The target is a tetratricopeptide repeat protein 1-like from Pentapetalae, possibly a single domain of it.

Target sequence: MHLNKEKYDNTVKECTKALDLNPVYIKALVRRGEAHEKLEHFEEAIADMKKILEIDPSNDQARKAIRRLEPLAAEKREMMKR

Starting antibody Fv, numbered sequentially along each chain: VH: QVQLQESGPGLVKPSETLSLTCTVSGGSISSTDASWGWIRQPPGKGLEWIGSIDHRGRTNYNPSLKSRVTISVDTSKNQFSLKMNSMTAADTAVYYCARGYAIRSPRRRYRPSYFFLYWGQGTLVTVSS VL: QSALTQPPSVSGAPGQRVAISCTGSSANIGEFVLVHWYQQLPRTAPKLLIYGNNIRPSGVPDRFSGSQSGTSASLVITGLQPEDEADYFCQSTDSSSGVDVFGTGTKVTVL

A model of the two together, with the target as the first chain:
């Protein structure tokens, strides 16, 4: 459990370094968005998917990911109000 | 999706000032990774970069044009603009606005390189009496 | 500011390979200076074809490829198609001044 979280945290850090060099690096955005989803950072995952769509409007994977993630983000926001 | 549209007069008299505006839709002019550029192309000739502006209002200009060019941003209208003084027949060209992105080599000691992914359709500006 | 040098024209038959050179100074094209390529069809805006020396944006066919060595870059088109007939421009950012510089342009003719 701790090892899986640490792995995803490290992935976010590595991808962020790559994106500092190339902010339109779609592979890094995909990897970071997937790691964010595994960390239940749904808003951050959505932001990465939206950036992919800015660069490549035809990216169906990113569009599908946003549709899947938006309810999860909303559910988490509602839970955290309590 | 990001779309850019140039607007302004198609005819300018010699010695007068060109004023063009680029309206950005499907994205924010204030995006922190954006470079907003003006590029021109005389009929039948190549592309010439005029200048660019970022979200903080920092400008960089083609040295050969710098003395007569001003690029500005209006965040409330999601627009950026080109003003070019002292127009001559040599300035007749299609003028494009474009959204640029910064990319760096893996060794981070060099200035970013910019590439232009989204372009307006272009507007012909003719300088004639 | 000086333009990057490109041949004025190149030609090939359908299915053949053509290459377009782009030559600059070490400040304009070098080990740490990235080169980008644009295709311009007649009466249209330029379209990004290659960025960062060799990266294809989504939607660009893999018959287009780019490379960079020394103060020169190259765009290669394999399997030349009639629709590839266009003008092609390289572009970089001068490492000393931050100024964007376009190449002189190359007309590709499909025979």
């Amino acid at each position: 459990m701790h090892l899986n979280k640490e792995k995803y945290d490290n992935t976010v850090k590595e991808c962020t370094k790559a994106l500092d060099l190339n902010p339109v690096y779609i592979k890094a955005l995909v990897r970071r968005g997937e790691a964010h989803e595994k960390l239940e950072h749904f808003e951050e995952a959505i932001a990465d998917m939206k950036k992919i769509l800015e660069i490549d409007p035809s990216n169906d994977q990113a569009r599908k990911a946003i549709r899947r993630l938006e309810p999860l983000a909303a559910e988490k926001r509602e839970m955290m109000k309590r | 999706q990001v779309q850019l549209q140039e607007s302004g007069p198609g005819l300018v008299k010699p010695s007068e000032t060109l004023s063009l505006t680029c309206t950005v839709s499907g994205g924010s002019i204030s995006s922190t990774d954006a470079s907003w550029g003006w590029i021109r192309q005389p009929p039948g000739k190549g592309l010439e970069w005029i200048g660019s502006i970022d979200h903080r209002g920092r400008t960089n200009y083609n040295p050969s044009l710098k003395s007569r060019v001003t690029i500005s941003v209006d965040t409330s209208k999601n627009q950026f603009s080109l003003k070019m003084n002292s127009m001559t027949a040599a300035d007749t060209a299609v003028y494009y606005c474009a959204r640029g992105y910064a990319i760096r080599s893996p060794r981070r000691r060099y200035r970013p390189s910019y590439f232009f992914l989204y372009w307006g359709q272009g507007t012909l500006v003719t300088v004639s009496s | 500011q000086s333009a990057l040098t490109q041949p004025p024209s190149v030609s090939g038959a359908p299915g053949q390979r053509v290459a377009i050179s782009c030559t600059g100074s070490s400040a304009n094209i070098g080990e740490f200076v990235l080169v980008h390529w644009y295709q311009q069809l007649p009466r249209t805006a330029p379209k990004l074809l290659i960025y960062g020396n060799n990266i294809r944006p989504s939607g660009v066919p893999d018959r287009f490829s780019g490379s960079q060595s020394g103060t020169s870059a190259s765009l290669v088109i394999t399997g030349l198609q009639p629709e590839d007939e266009a003008d092609y421009f390289c572009q970089s950012t001068d490492s000393s001044s931050g100024v964007d510089v376009f190449g002189t342009g190359t007309k590709v003719t499909v025979l």

Every structure and effect described here comes from a predictive model, and no binding was measured.

## Design 1: VH 105

VH p.Ser105Phe, in CDR-H3, leaves predicted binding essentially unchanged. Serine only grazes target Leu21, and the much larger phenylalanine does no more, while nearby VH Ile103 stops packing against target Asn22. Added hydrophobic surface seems to offer little unless it settles against the target. The starting design remains the incumbent, the best so far.

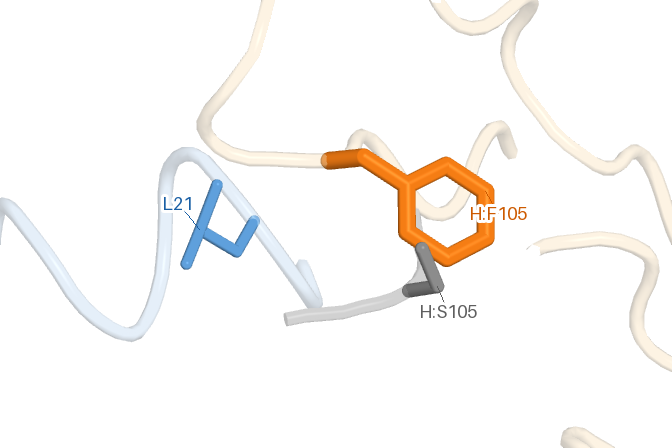
VH p.Ser105Phe beside target Leu21, with the old binder laid onto the new pose; in close-ups the old side chain is gray, the new one orange and target residues blue. Here and below, any dashes link polar atoms that lie close in one sampled model; the text goes by what most predictions agree on, which may be fewer bonds.

## Design 2: VH 101

With VH p.Tyr101Asn, also in CDR-H3, computed binding goes down. The tyrosine packs against target Val24 and hydrogen-bonds to target Glu54; with asparagine, the binder cannot be placed reliably. A short amide can form hydrogen bonds, but probably lacks the reach and nonpolar surface of the ring. Tyr101 stays.

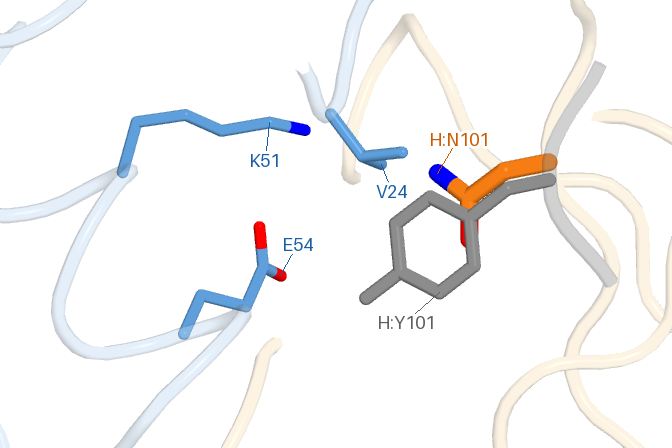
VH p.Tyr101Asn with target Val24, Lys51 and Glu54.

## Design 3: VL 51

The framework replacement VL p.Tyr51Phe is expected to enhance affinity greatly. Tyrosine rests on target Val24, whereas phenylalanine covers both Asn22 and Val24. Removing the hydroxyl may let the ring sit closer to this target loop without burying a polar group.

The pose also shifts. VH Val2 gains a backbone-to-backbone hydrogen bond with target Glu54, VH Ser31 hydrogen-bonds to the same residue, and VH Ile103 moves from target Asn22 to Leu21. Target Lys51 loses its salt bridge with VH Asp33, but is also relieved of the nearby positive charge of VH Arg99. The gain may therefore be spread across the interface. This design becomes the incumbent.

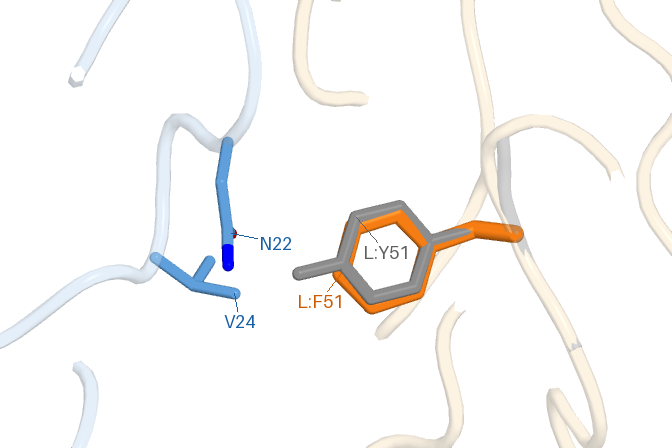
VL p.Tyr51Phe with target Asn22 and Val24, the old binder laid onto the new pose.

## Design 4: VH 115

Predicted binding is much weaker with VH p.Phe115Tyr, in CDR-H3. In the incumbent, Phe115 packs against target Pro23, a natural partner for an aromatic face. The variant has no dependable pose. Since tyrosine adds only a hydroxyl, the site may lack either room or a hydrogen-bond partner for it. Phe115 is retained.

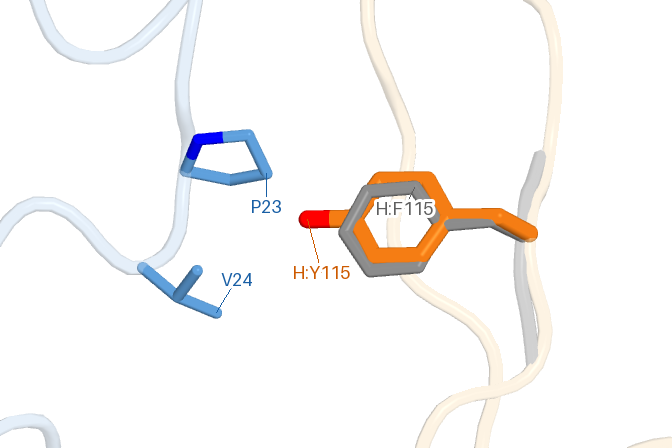
VH p.Phe115Tyr laid onto the earlier pose, with target Pro23 and Val24.

## Design 5: VH 115

VH p.Phe115Glu sharply reduces predicted binding. The ring lying on target Pro23 gives way to a carboxylate, and the model no longer settles on a complex. Charged groups are costly to strip of water, and proline offers nothing to compensate, which plausibly accounts for the loss. The incumbent stands.

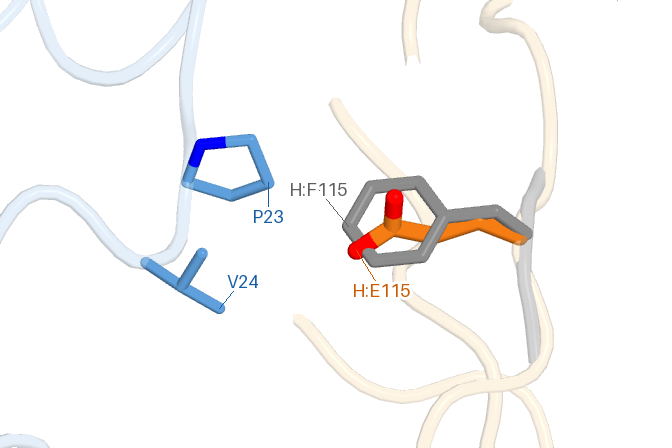
VH p.Phe115Glu laid onto the earlier pose, with target Pro23 and Val24.

## Design 6: VH 26, 101, 109 and 118

For VH p.Gly26Arg/p.Tyr101Met/p.Arg109Lys/p.Tyr118Leu, computed binding goes down steeply. In the incumbent, Gly26 of CDR-H1 and Arg109 of CDR-H3 merely brush target Glu54 and Lys17, respectively. The CDR-H3 tyrosines do more: Tyr101 packs on target Pro23 and Val24 and hydrogen-bonds to Glu54, and Tyr118 bonds to the Glu54 backbone.

The variant's placement is uncertain. Losing both rings is a plausible cause, but no single replacement can be blamed, and none is kept.

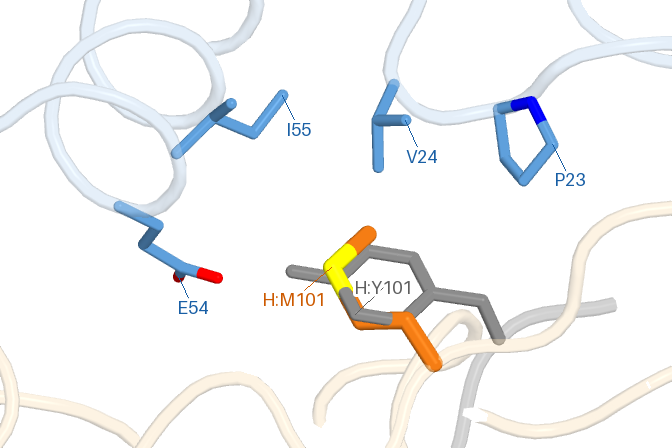
VH p.Tyr101Met with target Pro23, Val24, Glu54 and Ile55.

## Design 7: VL 51

VL p.Phe51Thr is expected to reduce affinity severely. Phenylalanine spans target Asn22 and Val24, while the threonine variant yields no trustworthy complex. A small, polar side chain probably cannot cover the same stretch of loop. Phe51 stays.

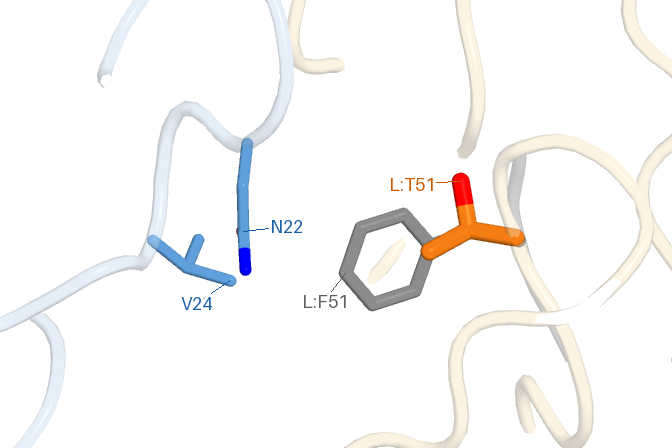
VL p.Phe51Thr laid onto the earlier pose, with target Asn22 and Val24.

## Design 8: VH 115

With VH p.Phe115Val, predicted binding is far weaker. Valine is nonpolar but short and branched, and once it replaces the ring on target Pro23, the binding mode is unresolved. Taken with tyrosine and glutamate, this suggests that the position needs both the size of phenylalanine and its lack of polar groups. The replacement is dropped.

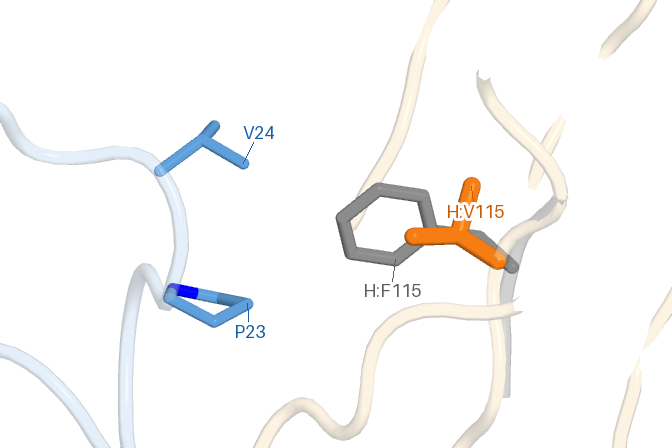
VH p.Phe115Val laid onto the earlier pose, with target Pro23 and Val24.

## Design 9: VL 51

Computed binding goes down markedly with VL p.Phe51Leu. Leucine keeps the hydrophobic character of the residue covering target Asn22 and Val24, yet no reliable pose emerges. Both tyrosine and phenylalanine support an interface here, so a broad, flat ring appears to matter. The incumbent is unchanged.

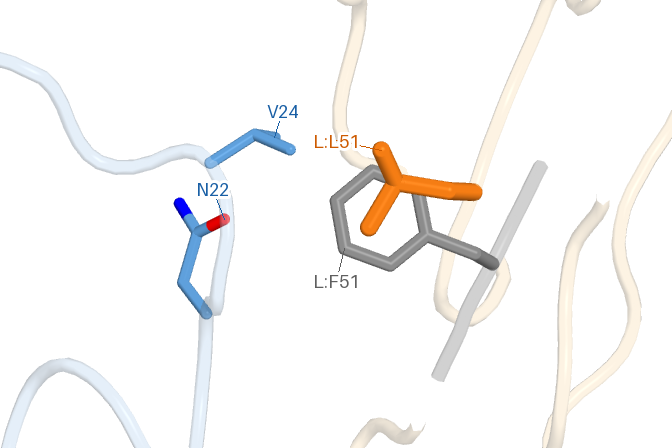
VL p.Phe51Leu with target Asn22 and Val24.

## Design 10: VH 118

Predicted binding is improved by VH p.Tyr118Phe. The tyrosine's hydrogen bond to the backbone of target Glu54 disappears, and phenylalanine only lightly touches Glu54 and Ile55. VH Tyr101 loses its hydrogen bond to Glu54 as well.

These contacts do not explain the gain. An interface hydrogen bond replaces bonds to water, so its net value can be small, and these appear dispensable. This design is the new incumbent.

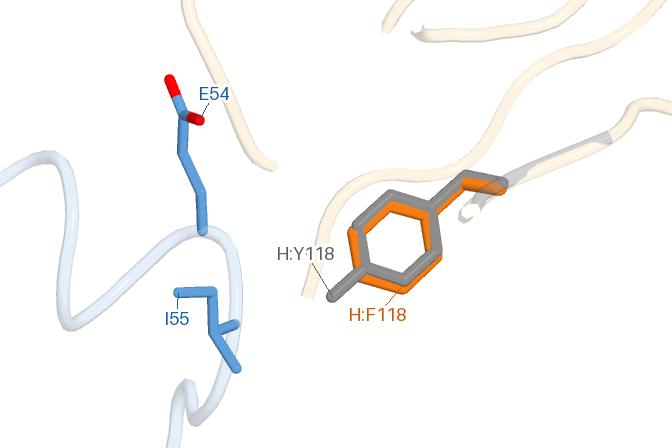
VH p.Tyr118Phe with target Glu54 and Ile55.

## Design 11: VH 117

VH p.Leu117Tyr, in CDR-H3, makes predicted binding much weaker. Leucine scarcely reaches target Val24, and with tyrosine the model cannot position the binder with confidence. So slight a contact hardly explains the loss; the larger ring may instead disturb the loop that presents VH Phe115. Leu117 is kept.

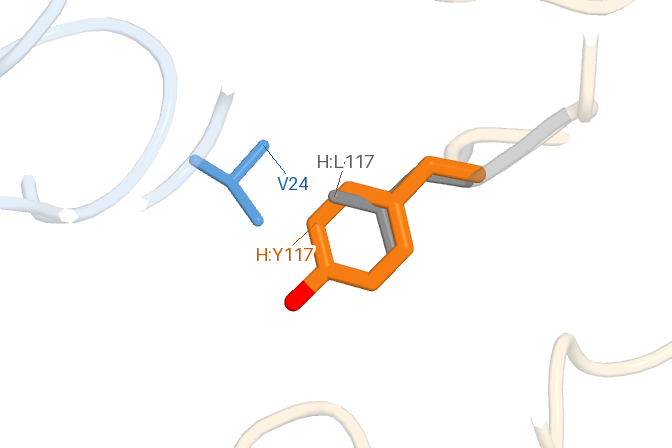
VH p.Leu117Tyr laid onto the earlier pose, with target Val24.

## Design 12: VH 35 and 100, VL 31 and 32

Together, VH p.Ser35Tyr/p.Gly100Ile and VL p.Glu31Ala/p.Phe32Leu are expected to enhance affinity. VH 35 lies in CDR-H1, VH 100 in CDR-H3, and both VL positions in CDR-L1. None makes lasting contact with the target before or after, so any benefit is presumably indirect. Larger VH side chains might brace the binding loops, but the contributions cannot be separated. All four replacements pass into the new incumbent.

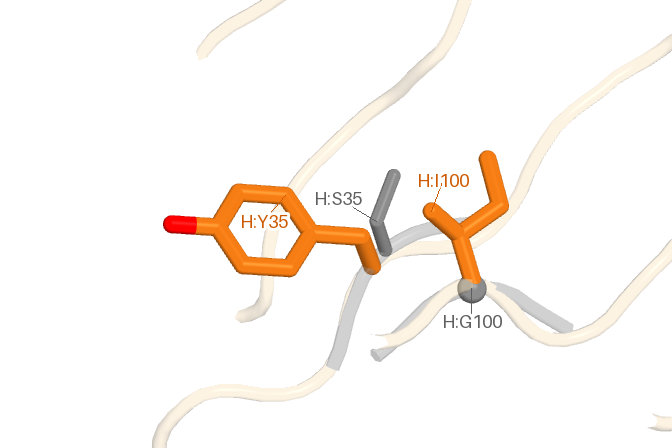
VH p.Ser35Tyr/p.Gly100Ile, with no target residue close enough to be drawn.

## Design 13: VH 28, 99 and 115, VL 51

Combining VH p.Ser28Lys/p.Arg99Asn/p.Phe115Ile with VL p.Phe51His greatly reduces predicted binding. Ser28 of CDR-H1 only skirts target Glu54, but Arg99 of CDR-H3 forms a salt bridge with it that neutral asparagine cannot. The phenylalanines on the target's Asn22–Val24 loop also go, VH 115 to a branched aliphatic residue and VL 51 to a smaller, polar ring.

No credible pose remains. The result agrees with the sensitivity of both phenylalanines but does not isolate the salt bridge's worth. The incumbent holds.

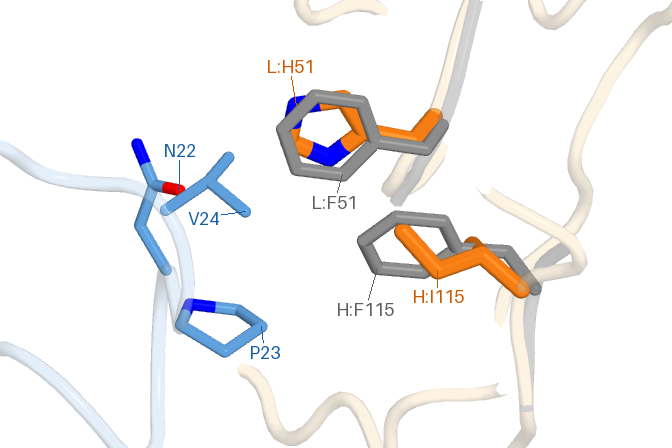
VL p.Phe51His and VH p.Phe115Ile laid onto the earlier pose, with target Asn22, Pro23 and Val24.

## Design 14: VH 117

VH p.Leu117Tyr is tried again, now on the incumbent from design 12, and computed binding goes down sharply. Where leucine grazes target Val24, tyrosine hydrogen-bonds to the backbone of target Asp20 and packs against Asp20 and Pro23. These contacts belong to a different pose, however, which suggests that the ring does not fit the incumbent's arrangement. A residue can gain contacts while the complex as a whole fares worse. Leu117 again stays.

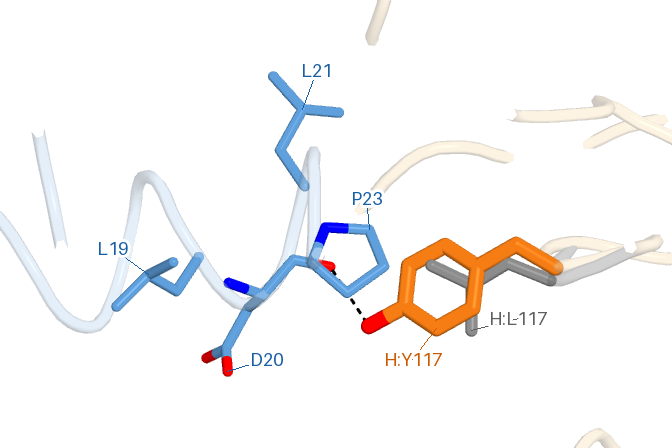
VH p.Leu117Tyr with target Leu19, Asp20, Leu21 and Pro23, the old binder laid onto the new pose.

## Design 15: VH 55

Predicted binding is about the same with VH p.His55Arg, in CDR-H2. Neither histidine nor arginine engages the target consistently, so the longer, positively charged side chain apparently finds no partner. The replacement is not carried forward.

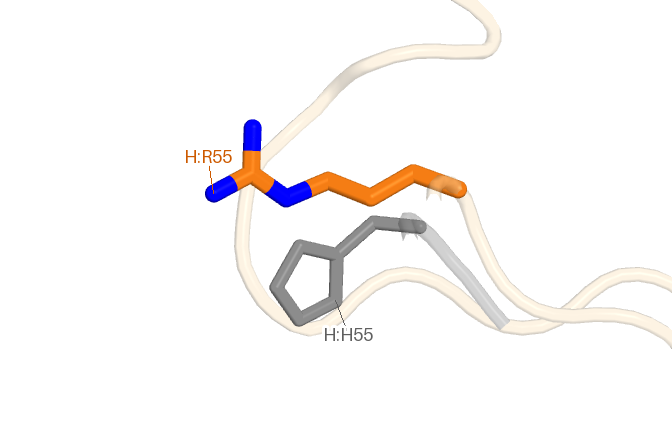
VH p.His55Arg, with no target residue near enough to be drawn.

## Design 16: VH 26, 27, 101 and 105

VH p.Gly26Arg/p.Gly27Tyr/p.Tyr101Asp/p.Ser105Ala is expected to reduce affinity substantially. Both CDR-H1 glycines lightly touch target Glu54, with Gly26 also brushing Leu53. In CDR-H3, Ser105 grazes target Leu21 and Tyr101 packs on Pro23 and Val24.

The variant cannot be placed with any certainty. Aspartate puts a charge at a nonpolar patch, and bulky residues in place of glycines could crowd the target helix or distort CDR-H1. Either may contribute, and the whole set is discarded.

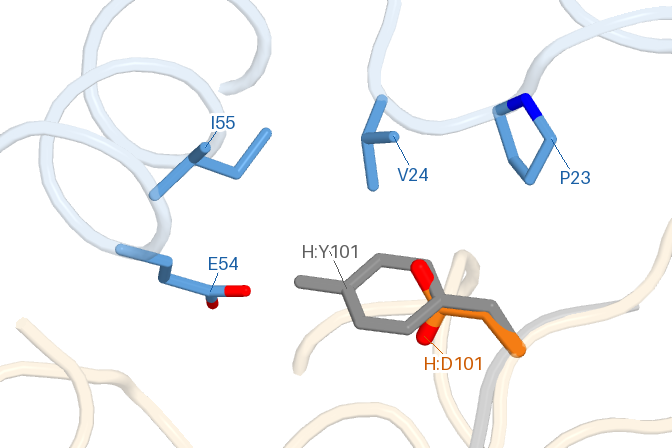
VH p.Tyr101Asp laid onto the earlier pose, with target Pro23, Val24, Glu54 and Ile55.

## Design 17: VL 51

With VL p.Phe51Val, predicted binding is much weaker. The ring across target Asn22 and Val24 is lost, and the pose becomes indeterminate. Like threonine and leucine, valine probably offers too little flat surface for this loop. The incumbent keeps Phe51.

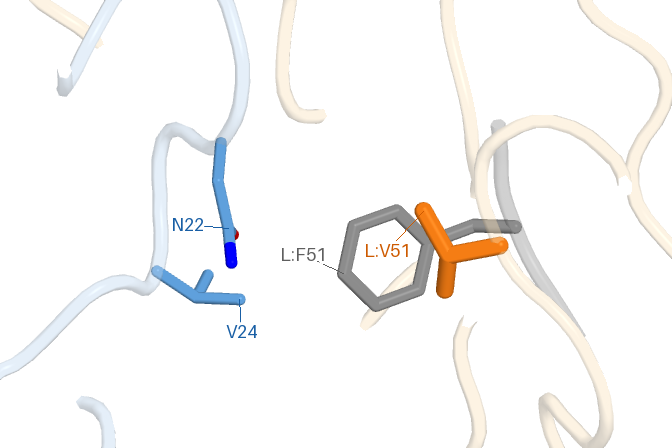
VL p.Phe51Val laid onto the earlier pose, with target Asn22 and Val24.

## What the target wants

The best design overall is design 12, which carries VH p.Ser35Tyr/p.Gly100Ile/p.Tyr118Phe and VL p.Glu31Ala/p.Phe32Leu/p.Tyr51Phe. Its predicted binding is far stronger than the starting design's, and its interface is modelled with confidence.

Its sequence: VH: QVQLQESGPGLVKPSETLSLTCTVSGGSISSTDAYWGWIRQPPGKGLEWIGSIDHRGRTNYNPSLKSRVTISVDTSKNQFSLKMNSMTAADTAVYYCARIYAIRSPRRRYRPSYFFLFWGQGTLVTVSS VL: QSALTQPPSVSGAPGQRVAISCTGSSANIGALVLVHWYQQLPRTAPKLLIFGNNIRPSGVPDRFSGSQSGTSASLVITGLQPEDEADYFCQSTDSSSGVDVFGTGTKVTVL

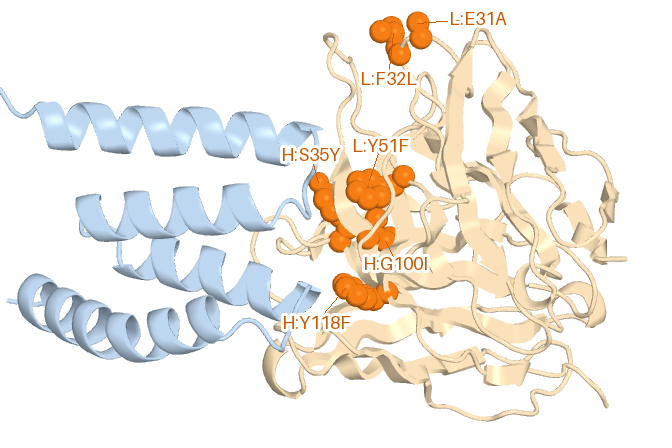
The whole final complex, with the target pale blue, the binder pale orange and side chains that differ from the start as orange spheres.

The predictions favor aromatic rings around the target's Asn22–Val24 loop: VL Phe51 on Asn22 and Val24, VH Phe115 on Pro23, and VH Tyr101 on Pro23 and Val24. Alongside them, VH Ile103 supplies nonpolar packing against target Leu21 and Pro23, and VH Arg104 packs on target Asp20 and pairs with it backbone to backbone.

The target's helical Lys51–Ile55 stretch takes mainly polar partners. Its Glu54 forms a salt bridge with VH Arg99 and hydrogen bonds with VH Ser31 and the backbone of VH Val2, and its Lys51 hydrogen-bonds to VH Thr32. Just beyond, VH Gln1 rests on target Pro57. None of these binder residues is tested by a single replacement.

The predictions prefer phenylalanine to tyrosine at VL 51, VH 115 and VH 118, and favor design 12's non-contacting replacements as a group. They argue against smaller or more polar residues at VL 51 and VH 115, against giving up the ring at VH 101, and against enlarging VH Leu117 to tyrosine.